# Shaping a minibinder against a PD(D/E)XK endonuclease domain

The starting design is an 88-residue minibinder that rests two helices and a short strand against its target, a PD(D/E)XK endonuclease domain-containing protein from Alphaproteobacteria. All structures and effects on binding described here are computed, not measured.

Target sequence: MKYYNRGIVAHLTAAIDLLDDDHLLFENIQGQGPIDIVRINIKTGEVELYDVKCDDDKRHRKRYSSEIQKKLGVKNYYVNLHKRTKRVEGKVEKL

Starting binder: MSEEERVLRAYLEGKELARRVVRKHSPDGILTVEEALKVLEELSEKSPGYRLLWNEYSKEEWRRIFRIVLENGGHFFIEFNLKKLGLV

Co-folded model of the target and the binder:
């Protein structure tokens, strides 16, 4: 029985991983668009843009073309909840 | 209730509160910088986590932060007060 959405859990997982003392996180509160998270380094002003995807089921989760996300500089943050790994810019790491 | 469930519920509750207050100030959920400041101030009155976050920076510092975020669209809002609540 599932009583929470895997997409929401993936977003929370990514947010916890991306949050640290040097960064502020801003989330897309409407749930639409090519960007889910804006990450700002408070010391440098550097901005990173993320779209979060649940990697456990790859067949039907994309809503936006990767071409638009590439044009905007959006990094895809793939979460595998089962393996407890992330994949960002081709690099797989344990969570 | 497990720690993971507690964190998830706090996350969802904070996000839903933020959505509600945002829509009160801007029905389409697109904020100007000044609207974002009003939203965070109202959230600080309704939530200890948002109050701690609001108090971490001056209003002028928050204005500069929101200016950066909202230049790409007015539908992003700070949601992560989990650290201020001691949950992470």
């Amino acid at each position: 029985m599932k009583y929470y959405n895997r997409g929401i859990v993936a977003h929370l997982t990514a947010a916890i991983d991306l949050l640290d003392d040097d960064h502020l996180l801003f989330e897309n509160i409407q749930g639409q668009g090519p960007i889910d998270i804006v990450r700002i380094n408070i010391k440098t002003g550097e901005v990173e843009l993320y779209d979060v995807k649940c990697d456990d089921d790859k067949r039907h989760r994309k809503r936006y073309s990767s071409e638009i996300q590439k044009k905007l500089g959006v990094k895809n943050y793939y979460v595998n909840l089962h393996k407890r790994t992330k994949r960002v810019e081709g690099k797989v790491e344990k969570l | 209730m497990s720690e993971e469930e507690r964190v998830l519920r706090a996350y969802l509750e904070g996000k839903e509160l933020a959505r509600r207050v945002v829509r009160k100030h801007s029905p389409d959920g697109i904020l100007t910088v000044e609207e974002a400041l009003k939203v965070l101030e109202e959230l600080s009155e309704k939530s200890p986590g948002y109050r701690l976050l609001w108090n971490e920076y001056s209003k002028e510092e928050w204005r500069r932060i929101f200016r950066i975020v909202l230049e790409n669209g007015g539908h992003f809002f700070i949601e992560f007060n989990l650290k201020k609540l001691g949950l992470v």

The binder's first helix lies against target Ile8 and Leu12, with binder Tyr11 and Lys15 reaching target Glu27. Its fourth helix covers a hydrophobic patch formed by target Leu24, Phe26 and Ile40, while its strand pairs with the backbone of target Glu27. Below, residues belong to the binder unless marked as the target's.

## Trial 1: W62Y

Q: What happens to binding when the binder carries W62Y?

A: Predicted binding deteriorates. Trp62, in the fourth helix, only grazes target Phe26, and tyrosine makes no lasting contact. Phe77 also loses its backbone hydrogen bond to target Glu27, so the larger ring may help position the strand.

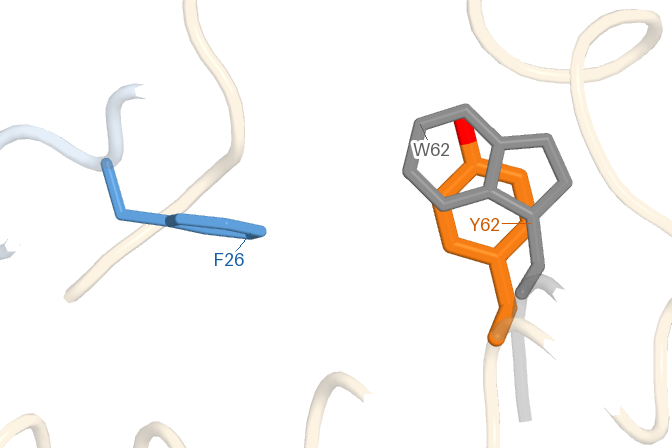
W62Y beside target Phe26, with the old side chain gray, the new one orange and target residues blue. These views use one predicted model apiece and draw its polar contacts as dashes; the discussion ignores those that don't recur across predictions.

## Trial 2: V7A, F76H, V88T

Q: Does binding go down after V7A, F76H and V88T?

A: Yes, it is predicted to fall. On the strand, Phe76 nestles among target Phe26, Glu27, Asn28, Ile35 and Val38, whereas the more polar histidine only skims the surface nearby. Ala7 and Thr88 also give up packing against target Leu12 and Ile16, respectively. Any of these losses could contribute.

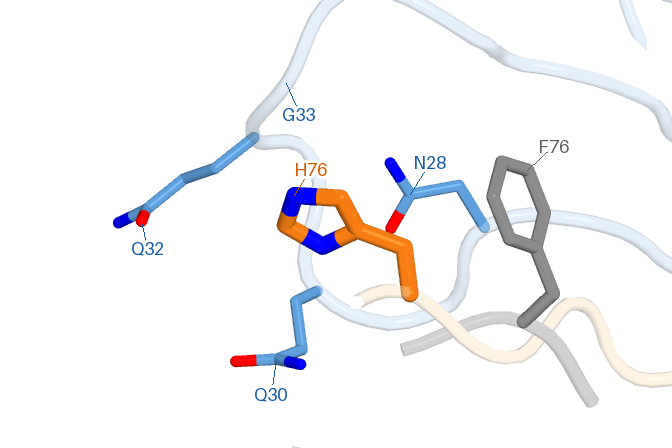
F76H near target Asn28, Gln30 and Gln32, with the old binder laid onto the new pose.

## Trial 3: F80L, L82F, K83M

Q: Do F80L, L82F and K83M weaken the interaction?

A: Yes, the modelled interaction weakens. None of the new loop residues holds a contact with the target. Uncharged methionine cannot keep Lys83's salt bridge to target Asp21, a plausible cost, though the substitutions are not tested separately.

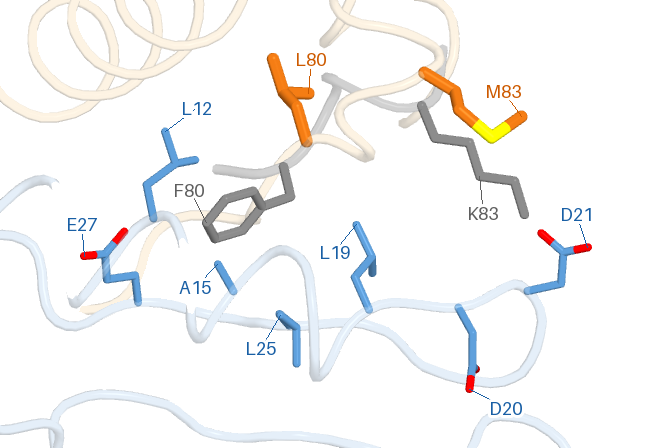
K83M and F80L near target Leu19, Asp20 and Asp21.

## Trial 4: Y11R

Q: In what direction, if any, does Y11R move binding?

A: Sharply downward, in the prediction. Tyr11 lies against target Leu12 and hydrogen-bonds to target Glu27. Arginine could in principle pair with that glutamate, but instead meets target Ile16, as do Val7 and Leu8. This suggests that the first helix slips without its tyrosine.

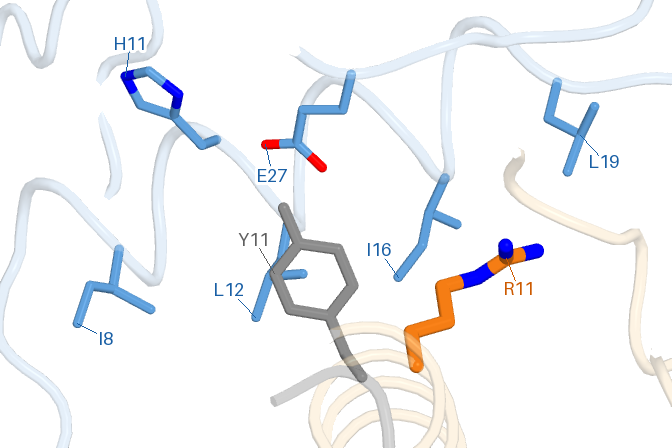
Y11R among target Leu12, Ile16 and Glu27.

## Trial 5: E79K

Q: Would the E79K variant be expected to bind less well than the best design so far?

A: Yes, weaker binding is predicted. Glu79, just past the strand, sits against target Glu27, so a positive charge might seem attractive. Yet lysine turns toward target Leu24 and Leu25 without forming a salt bridge, and Phe77 loses touch with target Ile29.

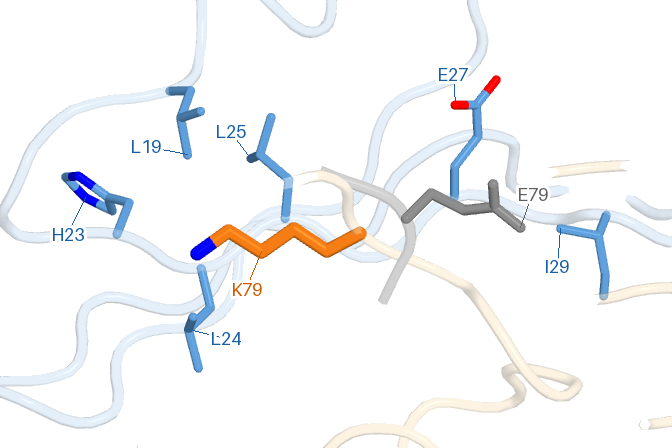
E79K beside target Leu24, Leu25 and Glu27.

## Trial 6: V7A, F76W, F80I

Q: What would you expect from V7A, F76W and F80I?

A: Binding is expected to stay roughly unchanged. Tryptophan fills much the same site as Phe76, trading target Phe26 for target Asp36, so a larger aromatic seems acceptable. Ala7 eases away from target Leu12, and position 80 still only brushes target Leu19.

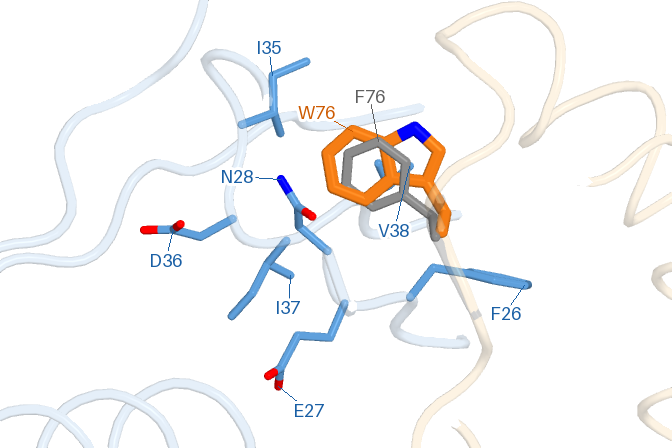
F76W among target Phe26, Ile35, Asp36 and Val38.

## Trial 7: L8Y

Q: What happens to binding with L8Y?

A: Predicted binding stays level. On the first helix, tyrosine keeps leucine's contacts with target Tyr4 and Leu12, adds target Ile8 and Val9, and hydrogen-bonds to the backbone of target Asn5. The extra contacts bring no evident benefit, and the starting design remains the best design so far.

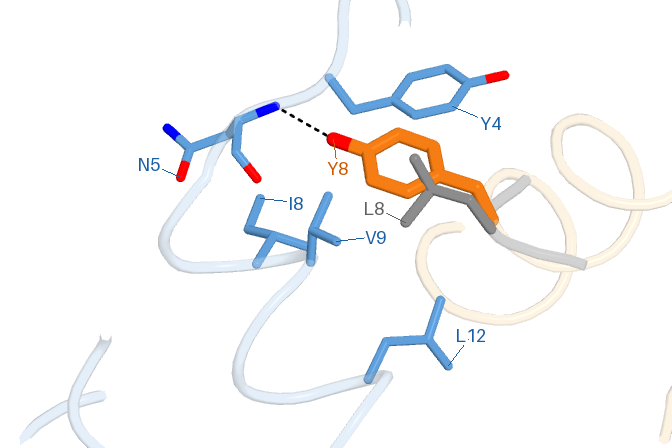
L8Y against target Tyr4, Asn5, Ile8, Val9 and Leu12.

## Trial 8: I78P

Q: Does binding go down after I78P?

A: No, it is predicted to rise. Proline keeps this strand position against target Phe26 while letting go of target Leu24, and both Tyr11 and Glu79 gain hydrogen bonds to target His11. Its ring restricts the backbone, perhaps holding the strand in a shape that suits the target. I78P is carried forward.

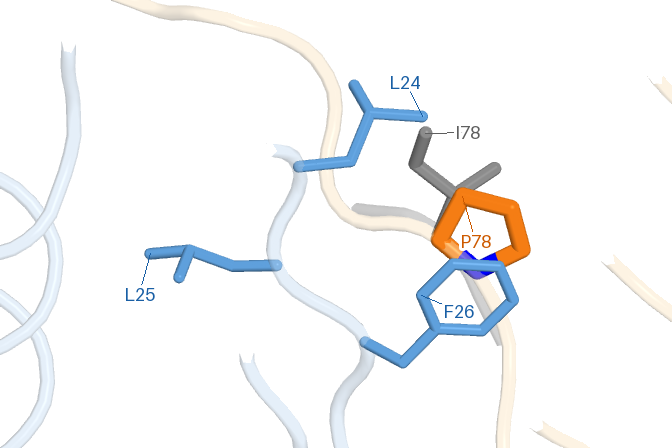
I78P beside target Leu24, Leu25 and Phe26.

## Trial 9: H75R

Q: Does H75R weaken the interaction?

A: Yes, the computed interaction weakens. Just before the strand, arginine keeps the backbone hydrogen bond to target Ile29 and adds a hydrogen bond to target Gln30, but loses histidine's packing against target Asn28. The newly gained bonds to target His11 also vanish, and these losses may outweigh the gain.

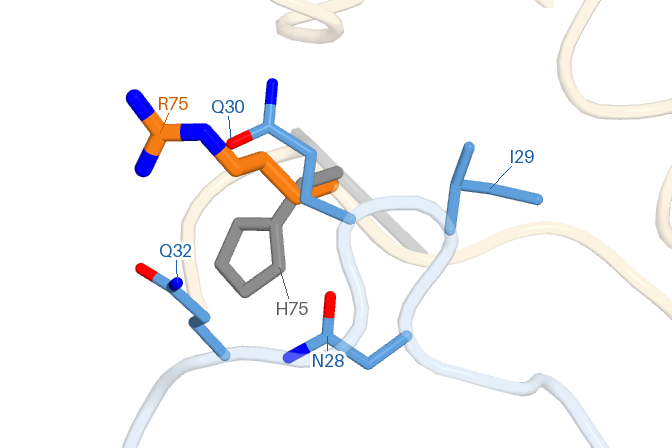
H75R near target Asn28, Ile29 and Gln30.

## Trial 10: V7A, E79V, N81D

Q: Which way, if any, do V7A, E79V and N81D move binding?

A: Upward, in the prediction. Valine removes a negative charge close to target Glu27 while keeping the packing there and the backbone hydrogen bond to target Leu25. Ala7 still grazes target Leu12, and Asp81, like asparagine, rests on target Leu19. Relief of charge repulsion is plausible, although no variant isolates it. All three substitutions are carried forward with I78P.

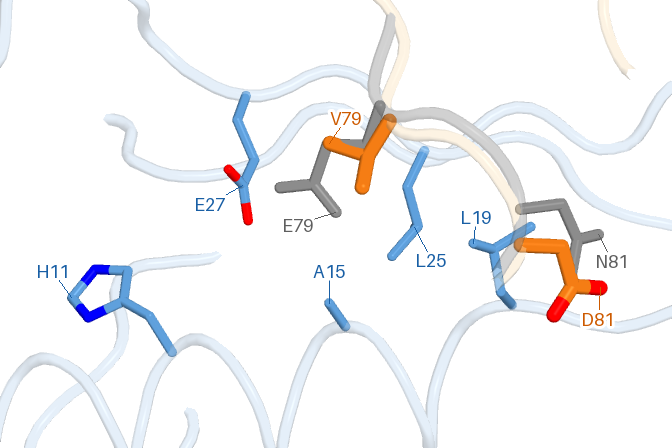
E79V and N81D near target Leu19, Leu25 and Glu27.

## Trial 11: Y11F, F77K, K84E

Q: Would a variant with Y11F, F77K and K84E be expected to bind less well than the best design so far?

A: Yes, far weaker binding is predicted. The variant cannot be placed reliably on the target, so its contacts are unknown. Phenylalanine lacks Tyr11's hydroxyl for bonding to target Glu27, Lys77 puts a charge on the strand, and Glu84 could repel target Asp21. Their shares in the result cannot be separated.

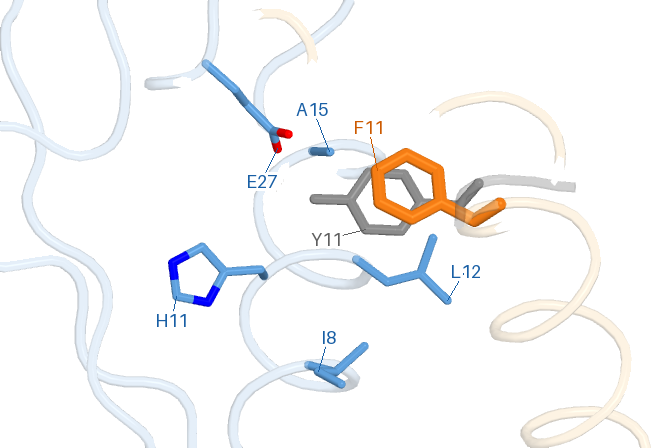
Y11F near target His11, Leu12 and Glu27, with the variant laid onto the earlier design's pose.

## Trial 12: E5P, L8F, F76H

Q: What would you expect from E5P, L8F and F76H?

A: Binding is predicted to weaken. Histidine this time keeps Phe76's neighbors and hydrogen-bonds to the backbone of target Ile35, while Phe8 adds contacts with target Ile8 and Val9. Pro5 loses glutamate's contact with target Met1. The contacts offer no clear explanation, though burying a polar ring or putting proline in the first helix could be costly.

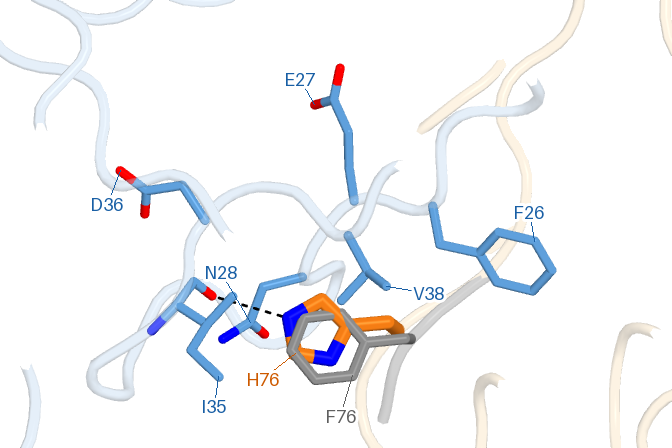
F76H among target Phe26, Asn28, Ile35 and Val38.

## Trial 13: F77L

Q: What happens to binding when the binder carries F77L?

A: Predicted binding holds steady. Leucine preserves the strand's backbone hydrogen bond to target Glu27 and touches target Ile29, so the aromatic ring appears dispensable. The substitution is not kept.

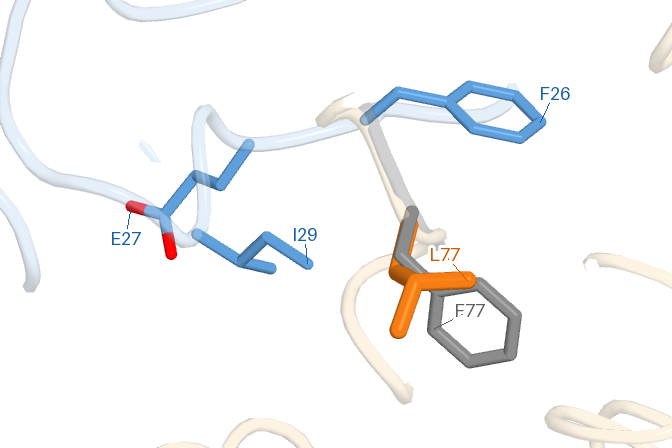
F77L beside target Phe26, Glu27 and Ile29.

## Trial 14: P78E

Q: Does binding go down after P78E?

A: Yes, it is predicted to drop steeply. Proline sits against target Phe26, which glutamate scarcely reaches, and contacts with target His11, Gln30 and Val38 are lost elsewhere. A flexible, charged residue probably suits neither this hydrophobic surface nor the strand's shape.

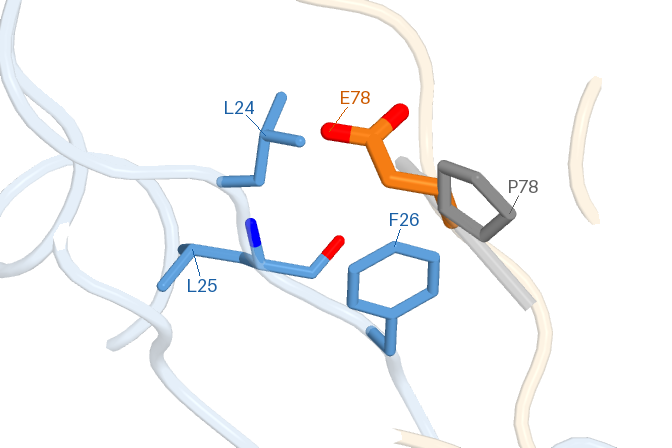
P78E beside target Leu24, Leu25 and Phe26.

## Trial 15: I65F

Q: Does I65F weaken the interaction?

A: No, the modelled interaction is essentially unaffected. In the fourth helix, phenylalanine keeps target Leu24 but exchanges target Phe26 for target Ile40 and Ile42, while Ile68 loses target Ile40. Hydrophobic packing seems merely redistributed, and the substitution is not kept.

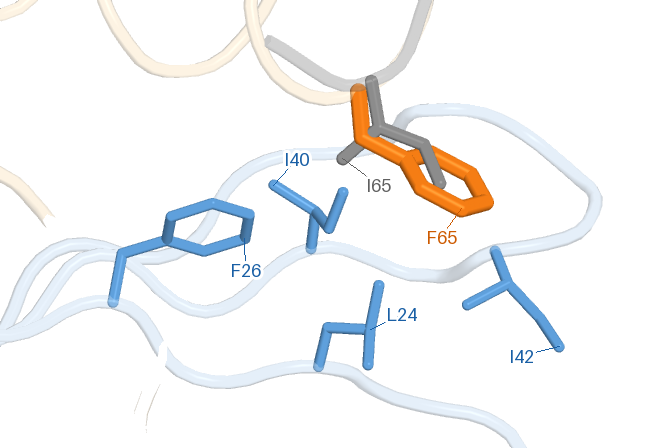
I65F among target Leu24, Phe26, Ile40 and Ile42.

## Trial 16: L53V, D81G, K83L

Q: In what direction, if any, do L53V, D81G and K83L move binding?

A: Downward, by prediction. Val53, in the third helix, loses a faint contact with target Leu24, and Gly81 no longer rests on target Leu19. Leu83 finds target Leu12 but gives up lysine's hydrogen bonds to the backbone of target Ile16 and Leu19. The loop may be less securely anchored.

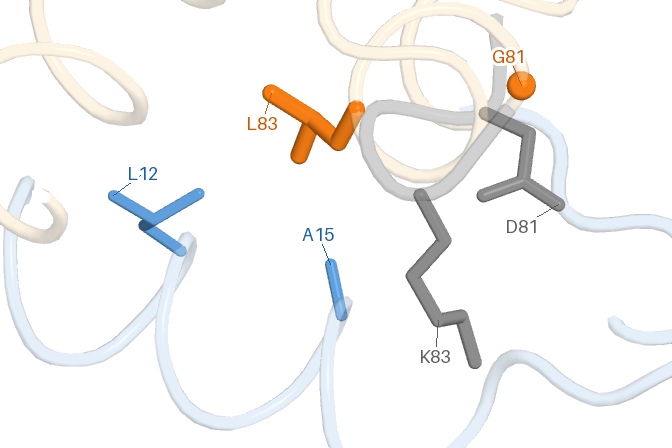
K83L and D81G with target Leu12 and Ala15, the old binder laid onto the new pose.

## Trial 17: V69S, F80T, K84R

Q: What would you expect from V69S, F80T and K84R?

A: Weaker binding is expected. Val69, in the fourth helix, spans target Phe26, Val38 and Ile40, while the small, polar serine reaches only the first. Thr80 and Arg84 make no lasting contact, and Asp81 comes away from target Leu19. Both helix and loop may contribute.

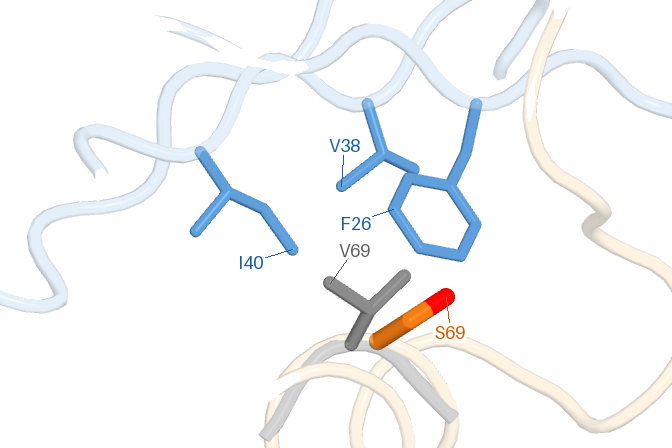
V69S facing target Phe26, Val38 and Ile40.

## What this target wants from a binder

The best design overall comes from trial 10 and carries V7A, I78P, E79V and N81D. It is predicted to bind far better than the start, with a confidently modelled interface.

Final binder: MSEEERALRAYLEGKELARRVVRKHSPDGILTVEEALKVLEELSEKSPGYRLLWNEYSKEEWRRIFRIVLENGGHFFPVFDLKKLGLV

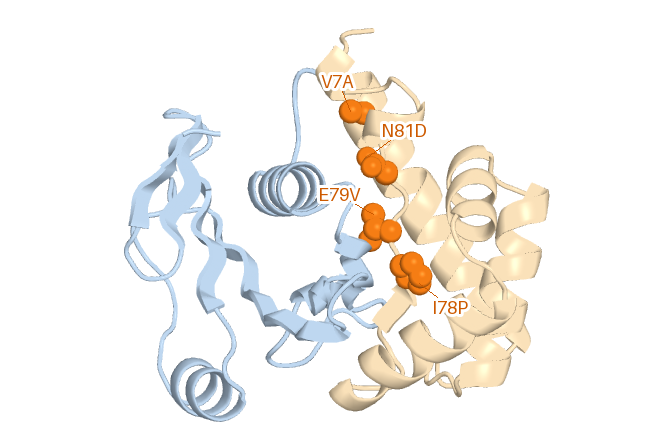
The final complex, with the target pale blue, the binder pale orange and side chains that differ from the start as orange spheres.

The predictions favor a strand that pairs with the backbone of target Leu25, Glu27 and Ile29 through binder positions 75 to 79. They prefer histidine to arginine at 75, and a large hydrophobic aromatic at 76, where both variants containing histidine fare worse. Position 77 accepts phenylalanine or leucine. Proline at 78 is the one gain traced to a single substitution, and glutamate there is strongly disfavored. At 79, neutral valine belongs to the best combination, while lysine is worth avoiding.

On the first helix, the predictions favor tyrosine over arginine at 11, which joins Lys15 in holding target Glu27. On the fourth, the favored design keeps hydrophobic side chains at 65, 66, 68 and 69 over target Leu24, Phe26, Val38 and Ile40, with tryptophan preferred to tyrosine at 62. Extra bulk at 8 or 65 brings no predicted gain.

In the closing loop, Asp81 rests on target Leu19 and Lys83 bonds to the target's backbone. Both variants with a hydrophobic residue at 83 are predicted to bind less well, so lysine is the safer choice, although each carries other substitutions too.